# Recognizing a β-sheet surface on the arginine repressor

A binder that lies across β-strands has two kinds of chemistry to satisfy. It must cover nonpolar side chains while leaving the nearby polar groups, including those of the backbone, with hydrogen-bonding partners or access to water. This site on the bacterial arginine repressor posed that problem, with valine, isoleucine and phenylalanine set among glycines, threonines and charged residues.

Target sequence: MEEHTRLRKNERQQHVLNIVSAGNVGSQDQIVEMLAKHGFAATQASVSRDLDELEITKVNGRYVRVANAAAGMPYGNIFIGTAGDSLTVVKCGAGLASALAVKIDAANLDGIVGTIAGDDTIFIAVTGKSVQKRVNRGLRELFDV

Starting minibinder, 63 residues: SRRARFRRRLARLLVRAAMIGGIPLEELLEEVREAMREFFPRWSEEEVEELLREITRRYRAAQ

Computed backbone of the complex, before any changes:
Amino acid sequence: MEEHTRLRKNERQQHVLNIVSAGNVGSQDQIVEMLAKHGFAATQASVSRDLDELEITKVNGRYVRVANAAAGMPYGNIFIGTAGDSLTVVKCGAGLASALAVKIDAANLDGIVGTIAGDDTIFIAVTGKSVQKRVNRGLRELFDV
Amino acid sequence: SRRARFRRRLARLLVRAAMIGGIPLEELLEEVREAMREFFPRWSEEEVEELLREITRRYRAAQ
Repeated sequence: MEEHTRLRKNERQQHVLNIVSAGNVGSQDQIVEMLAKHGFAATQASVSRDLDELEITKVNGRYVRVANAAAGMPYGNIFIGTAGDSLTVVKCGAGLASALAVKIDAANLDGIVGTIAGDDTIFIAVTGKSVQKRVNRGLRELFDV
Repeated sequence: SRRARFRRRLARLLVRAAMIGGIPLEELLEEVREAMREFFPRWSEEEVEELLREITRRYRAAQ
């Protein structure tokens, strides 16, 4: 019982991170709407608690991690998201993705198959969920997020 | 085009990772569809399906 509830909460919170990192929402109601599209029945109150637990706040109409808001980042606001078991997605400031990808490549994190940088988005391919978790931890340490 | 080049590069990378990780095609396609919906909502469904077709072609050619 508690294990299943904890796993669902973790999954919902990962989706909240992905939603805010995409940068297409500006309210908790929009986050609730997006969660519903992914099969999560959530209330505004539960989303509010998720944002608090994830240390996400709203600055200038956009959701950011508190650490990023305070740190003054050279790559803009960095979010690390996931897609399934094979993909880590990093969002950054517009036009900064190529520079950020060079930084990630230079870190030589174990388990990265490769990266593709867009304008504000980096896709990082990994071989499975356990590798993804290790890579995500390394990225968080690299960028202090 | 720039988007077509991005699609081809992304498909190649994802297939290579899936081959190394032993990830079945069906699961890979589902993950990519979810990622594109979540992170690139302005891509049309047609553009996403084109990416999925490129992945499928490359995956099957790599087996």

All structures and outcomes described here were predicted computationally, and none was tested by experiment.

In the starting model, the binder's first helix laid Phe6, Arg9, Leu10, Leu13, Arg16, Ala17 and Ile20 across target residues Val113 to Ile116, Phe123, Ala125 and Thr127. Its second helix contributed Glu31 and Phe39, and the following loop supplied Phe40. Each candidate was made from the incumbent, the best design up to that point, and compared with it.

## The first helix and the target strands

The replacement p.Ile20Val was predicted to weaken binding. Both isoleucine and valine rested against target Thr127, and binder Phe39 picked up a contact with target Phe79. Valine is one carbon smaller and may have covered the threonine less fully, although no partner was lost.

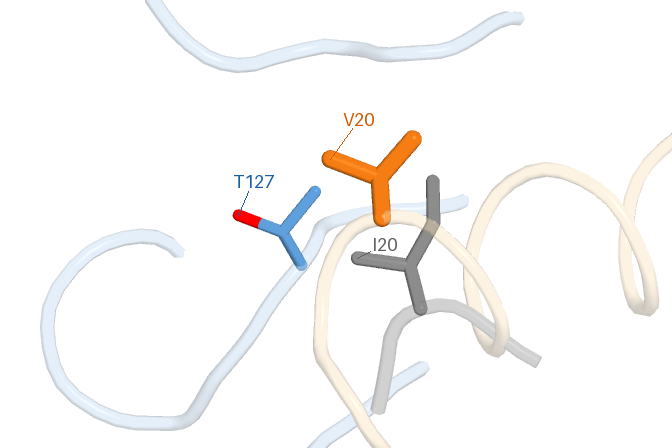
Close-up of p.Ile20Val, with the old side chain in gray, the new one in orange and target Thr127 in blue. Here and below, any dashes link polar atoms that lie close in one sampled model; some don't hold up in repeat predictions, and the text doesn't count them.

A turn earlier in the helix, p.Arg16Trp was computed to be unfavorable. Tryptophan lay against target Val113 just as arginine had, while binder Phe6 and Phe39 added contacts with target Ala117 and Phe79, respectively. These gains did not explain the result. Possibly a flexible chain with a water-soluble tip suited the position better than a rigid indole.

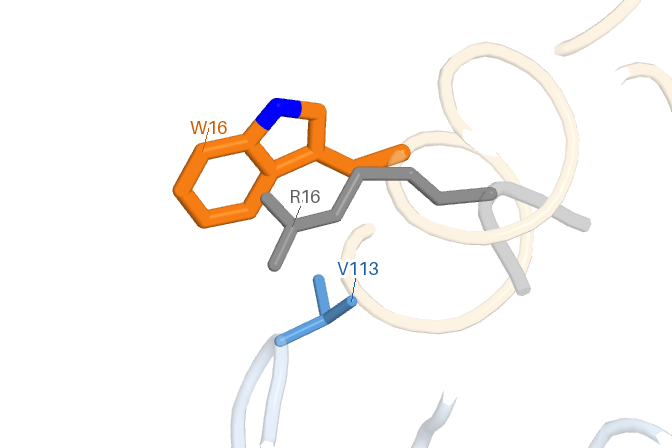
The replacement p.Arg16Trp beside target Val113.

The candidate combining p.Arg2His and p.Leu10Glu was expected to be a much weaker binder. In the incumbent, Arg2 had only grazed target Asp119, whereas Leu10 had sat against target Phe123. The new sequence could not be placed reliably on the target. Stripping water from a carboxylate to set it against a nonpolar ring is costly, making Glu10 the likelier cause, but it was never tried alone.

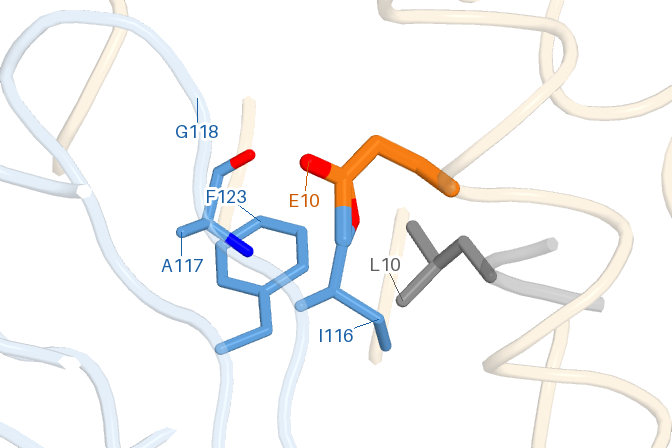
The replacement p.Leu10Glu with target Ile116, Ala117, Gly118 and Phe123.

The calculation disfavored p.Arg2Ala. Alanine had no lasting contact with the target, so the glancing approach to target Asp119 disappeared. Opposite charges attract even without close packing, which may explain why so peripheral an arginine mattered.

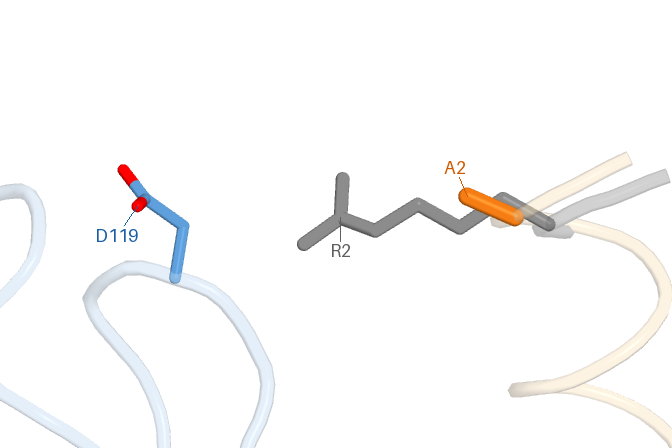
The replacement p.Arg2Ala near target Asp119.

Adding a ring hydroxyl through p.Phe6Tyr was predicted to be harmless, with no clear benefit. Tyrosine stayed on target Ile116 but exchanged target Phe123 for Gly118. Elsewhere, binder Ala35 met target Phe123, and binder Phe39 reached target Phe79 and Gly81. The site seemed to accept either ring, and the incumbent kept Phe6.

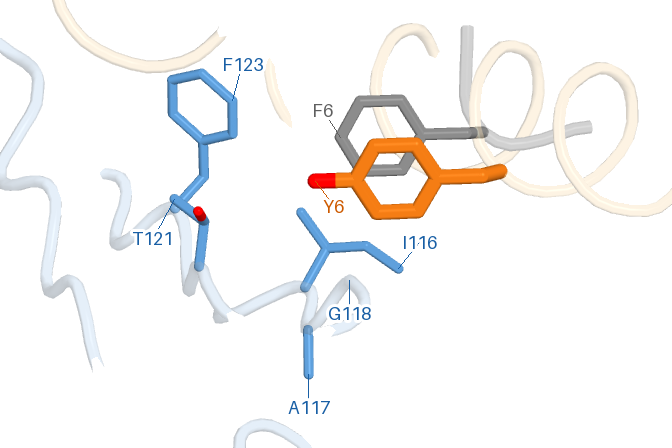
The replacement p.Phe6Tyr among target Ile116, Gly118 and Phe123.

## The second helix and its flanking loops

Together, p.Phe39Ala and p.Pro41Asp were predicted to be harmful. Binder Phe39 had contacted target Asn18 and Val89, and Pro41 in the binder's loop had brushed target Asn24. No dependable binding arrangement emerged for the candidate. Removing the ring could have left a gap, while replacing proline could have loosened the loop, and the two effects could not be separated.

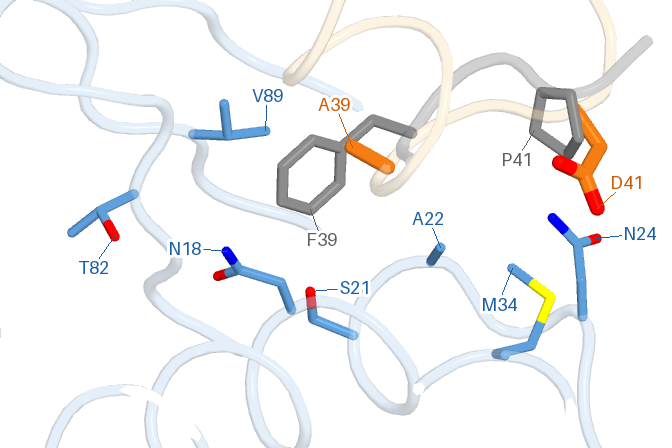
The p.Phe39Ala and p.Pro41Asp candidate laid onto the incumbent's pose, with target Asn18, Asn24 and Val89.

The pair p.Ile23Leu and p.Glu31Ala was computed to be unfavorable. Binder Glu31 had lain against target Gly84 and formed hydrogen bonds to target Ser86 and the backbone of Asp85. Alanine merely skimmed target Ala83 and Gly84. In the binder, loop residue 23 remained marginal, and Leu13 lost contact with target Val113. The missing hydrogen bonds plausibly outweighed any relief from removing a negative charge near target Asp85, though the loop replacement may have contributed.

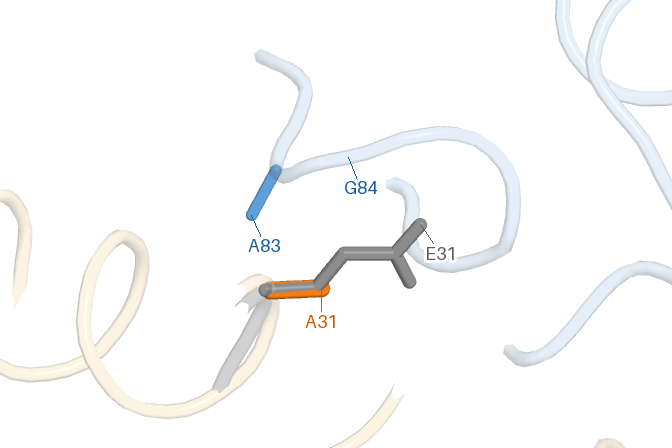
The replacement p.Glu31Ala near target Ala83 and Gly84, with the old binder laid onto the new pose.

With p.Glu31Phe, the design was expected to be a weaker binder. Its position on the target became uncertain, so no new contacts could be assigned. A phenyl ring cannot reproduce glutamate's hydrogen bonds to target Asp85 and Ser86, which suggested that nonpolar bulk was a poor match for this turn.

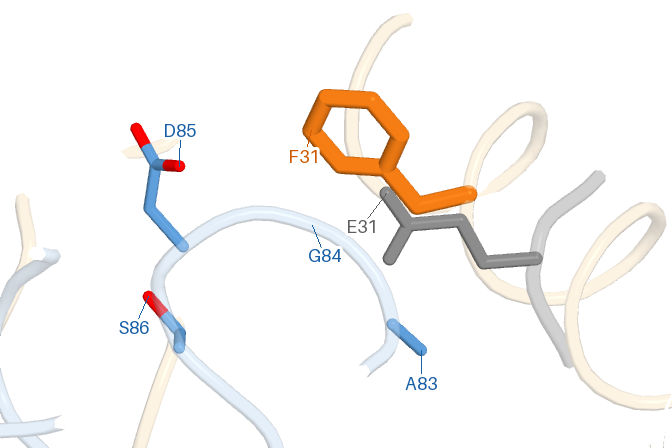
The replacement p.Glu31Phe beside target Ala83, Gly84, Asp85 and Ser86.

## Along the face of the first helix

Combining p.Leu13Met with p.Gly21Asn was predicted to leave binding about the same. Methionine kept leucine's contacts with target Gly114, Thr115, Ile116 and Ala125, and reached Phe123 in place of Val113. Binder Gly21 had scarcely met target Thr127, whereas Asn21 leaned on it and hydrogen-bonded to the backbone of target Val126. However, binder Ile20 lost that threonine, and binder Glu31 lost both its backbone bond and its close charge repulsion with target Asp85. Gains and losses may have cancelled, and neither replacement was retained.

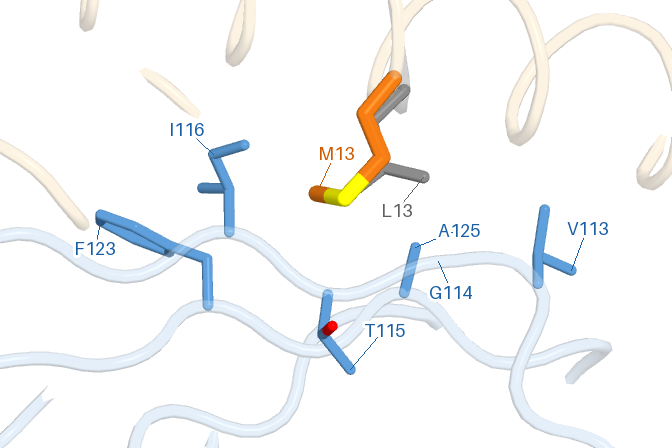
The replacement p.Leu13Met with target Val113 to Ile116, Phe123 and Ala125.

The replacement p.Phe6Ala was disfavored by the calculation. Phenylalanine had bridged target Ile116 and Phe123, and with only a methyl group there, the complex could not be modelled with confidence. Since tyrosine had been tolerated, the position appeared to need a large side chain, perhaps specifically a ring.

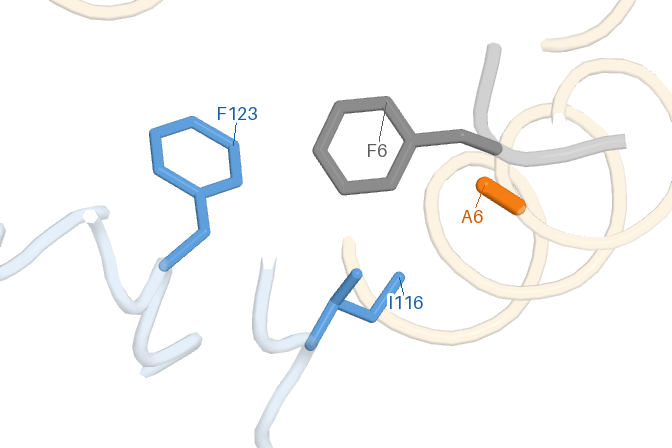
The replacement p.Phe6Ala beside target Ile116 and Phe123.

## Binder positions 39 and 40

On the second helix, p.Phe39Leu was predicted to weaken binding. The original ring had touched target Asn18 and Val89, while leucine gave no trustworthy bound structure. Nonpolar character alone was apparently insufficient, perhaps because a branched chain fitted less well than a flat ring.

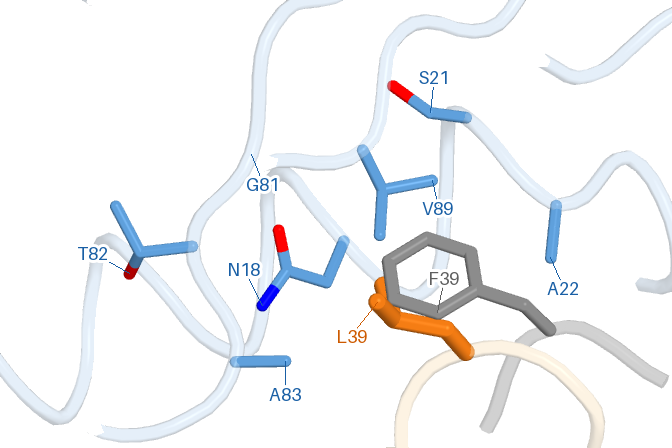
The replacement p.Phe39Leu among target Asn18, Thr82 and Val89.

At the same position, p.Phe39Asn was computed to be favorable. In place of the contacts with target Asn18 and Val89, asparagine hydrogen-bonded to target Lys91 and lay against Thr121 and Phe123. Binder Ala35 gained a contact with target Phe123 as binder Phe6 lost one, and binder Phe40 reached target Gly118. An amide oxygen can accept a hydrogen bond from lysine, which neither leucine nor alanine could offer through its side chain, and this probably helped. The candidate became the incumbent.

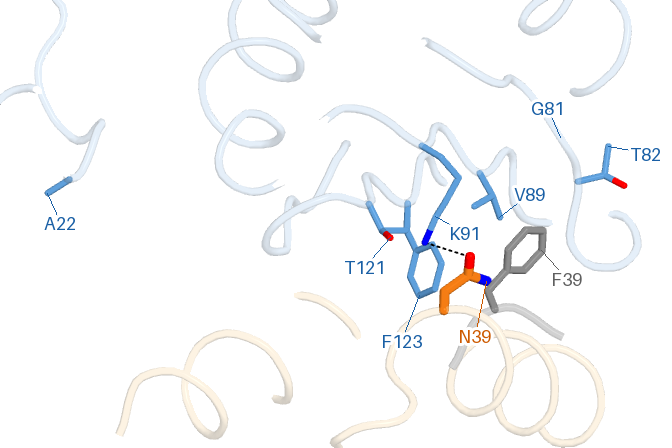
The replacement p.Phe39Asn among target Val89, Lys91, Thr121 and Phe123.

In the adjoining loop, p.Phe40Gln was predicted to be very harmful. Phenylalanine had covered target Gly118, Thr121 and Phe123. Glutamine hydrogen-bonded to that threonine and still touched the ring, but no longer reached the glycine. Binder Ala35 also lost target Phe123, although binder Phe6 and Asn39 gained contacts. The new hydrogen bond was probably poor compensation for the broad nonpolar face of the phenyl group.

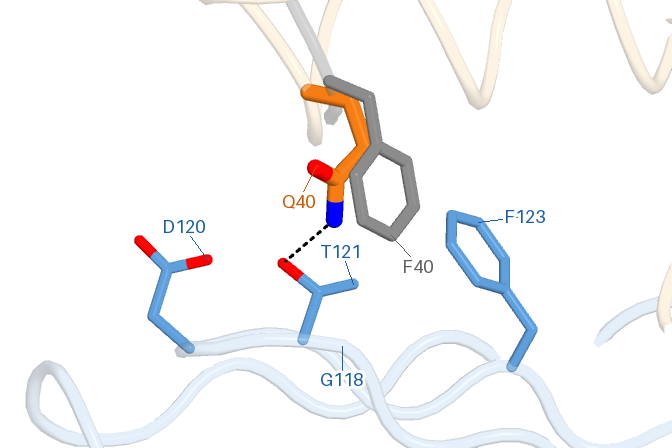
The replacement p.Phe40Gln with target Gly118, Asp120, Thr121 and Phe123.

## Across the two helices

The replacement p.Val32Ala, in the second helix, was predicted to strengthen binding greatly. Neither side chain made a persistent contact with the target, but binder Phe6 regained target Phe123. That contact alone hardly accounted for so large a change. Alanine favors helices more than β-branched valine does, and its smaller size may have let the binder's helices settle differently. Ala32 joined Asn39 in the incumbent.

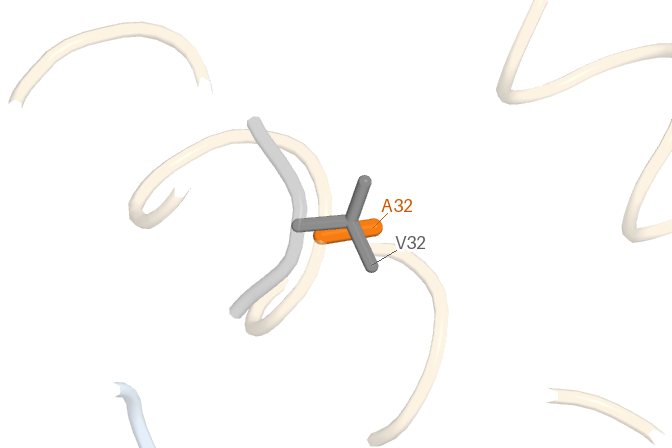
The replacement p.Val32Ala, with no target residue close enough to be drawn.

Made together, p.Leu13Gln and p.Asn39Tyr were predicted to be helpful. Glutamine kept leucine's contacts with target Gly114 and Ile116 but gave up Thr115. In the incumbent, Asn39 had rested on target Thr121 and Phe123, its bond to Lys91 no longer evident. Tyrosine kept both partners and extended to target Val89 and Lys91, while binder Phe6 added target Gly118. A ring with a polar tip seemed well suited to this mixed patch, though neither replacement could be credited alone. Both were carried forward.

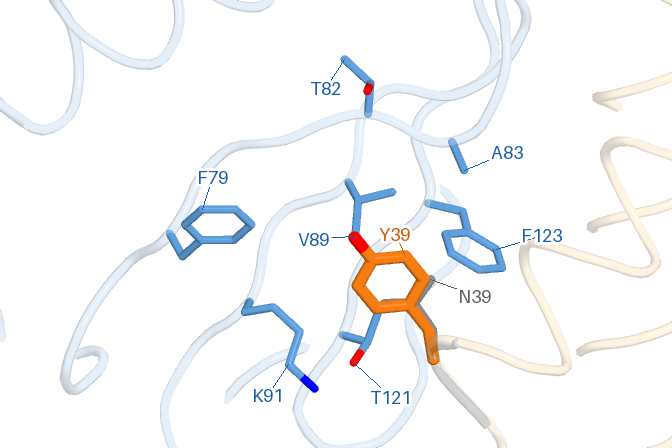
The replacement p.Asn39Tyr among target Val89, Lys91, Thr121 and Phe123.

The candidate bearing p.Glu31Ser was expected to be a weaker binder. Glutamate had hydrogen-bonded to the backbone of target Asp85 and Ser86 and to the latter's side chain. Serine bonded to the backbone of target Ala83, Asp85 and Ser86 and touched Leu87, but the binder shifted. Its Arg9 moved a backbone bond from target Thr115 to Ala117, and its Phe6 lost target Ile116 and Ala117. The shorter side chain may have reached its partners at the expense of the first helix's fit, despite new contacts from binder Leu14 and Ile23.

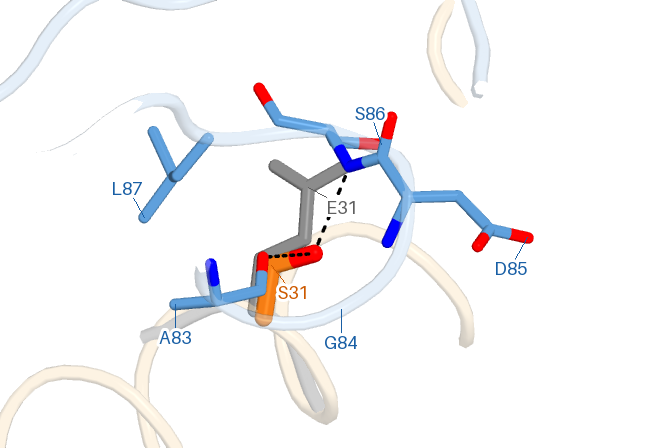
The replacement p.Glu31Ser beside target Ala83 to Leu87, with the old binder laid onto the new pose.

The calculation strongly disfavored p.Ile23Asn combined with p.Tyr39Ile. Binder Ile23 had made only light contact with target Ser86 and Thr127, whereas binder Tyr39 had spanned target Val89, Lys91, Thr121 and Phe123. The candidate had no well-defined placement. Isoleucine lacks both a flat face and a polar group, so the result recalled that of leucine at position 39, but the loop replacement could have shared the blame.

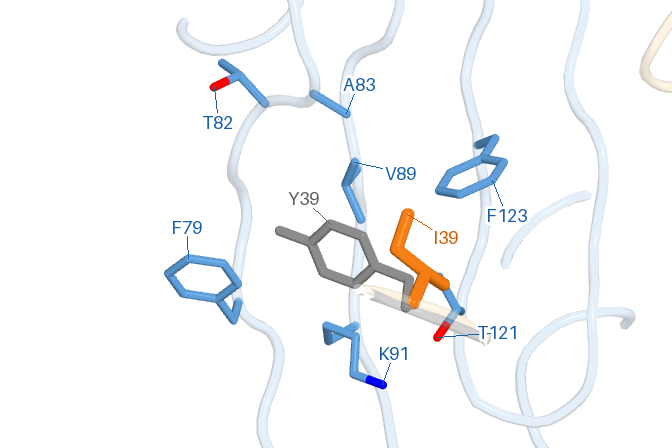
The p.Tyr39Ile candidate laid onto the incumbent's pose, with target Val89, Lys91, Thr121 and Phe123.

## The interface as a whole

The best design carried p.Leu13Gln, p.Val32Ala and p.Phe39Tyr. It was expected to be a much stronger binder than the starting design, and its interface was modelled with confidence.

Final sequence: SRRARFRRRLARQLVRAAMIGGIPLEELLEEAREAMREYFPRWSEEEVEELLREITRRYRAAQ

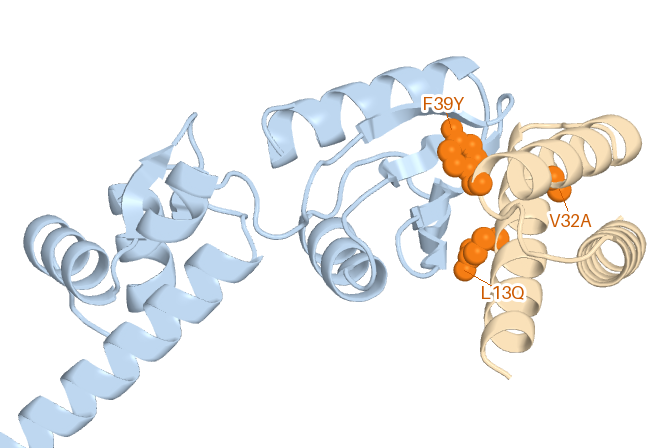
The final complex, with the target in pale blue, the binder in pale orange and side chains that differ from the start as orange spheres.

The predictions favored a nonpolar cover over target Ile116 and Phe123, built from phenylalanine or tyrosine at binder position 6, leucine at 10 and phenylalanine at 40. At binder position 39 they favored a flat side chain with a polar group near target Lys91, either asparagine or, alongside Gln13, tyrosine. Glutamate was the preferred residue tried at binder position 31, where it hydrogen-bonded to the target despite a nearby like charge. Within the binder, Arg2, Arg16 and Ile20 were best retained, and alanine was strongly preferred to valine at 32 without any steady target contact.

The calculations argued against removing the binder's ring at position 6, putting glutamine at 40 or using aliphatic residues at 39, and, less certainly, against an acid at 10. Added contacts and hydrogen bonds did not by themselves signal stronger predicted binding, particularly when they came at the expense of aromatic packing on the target strands.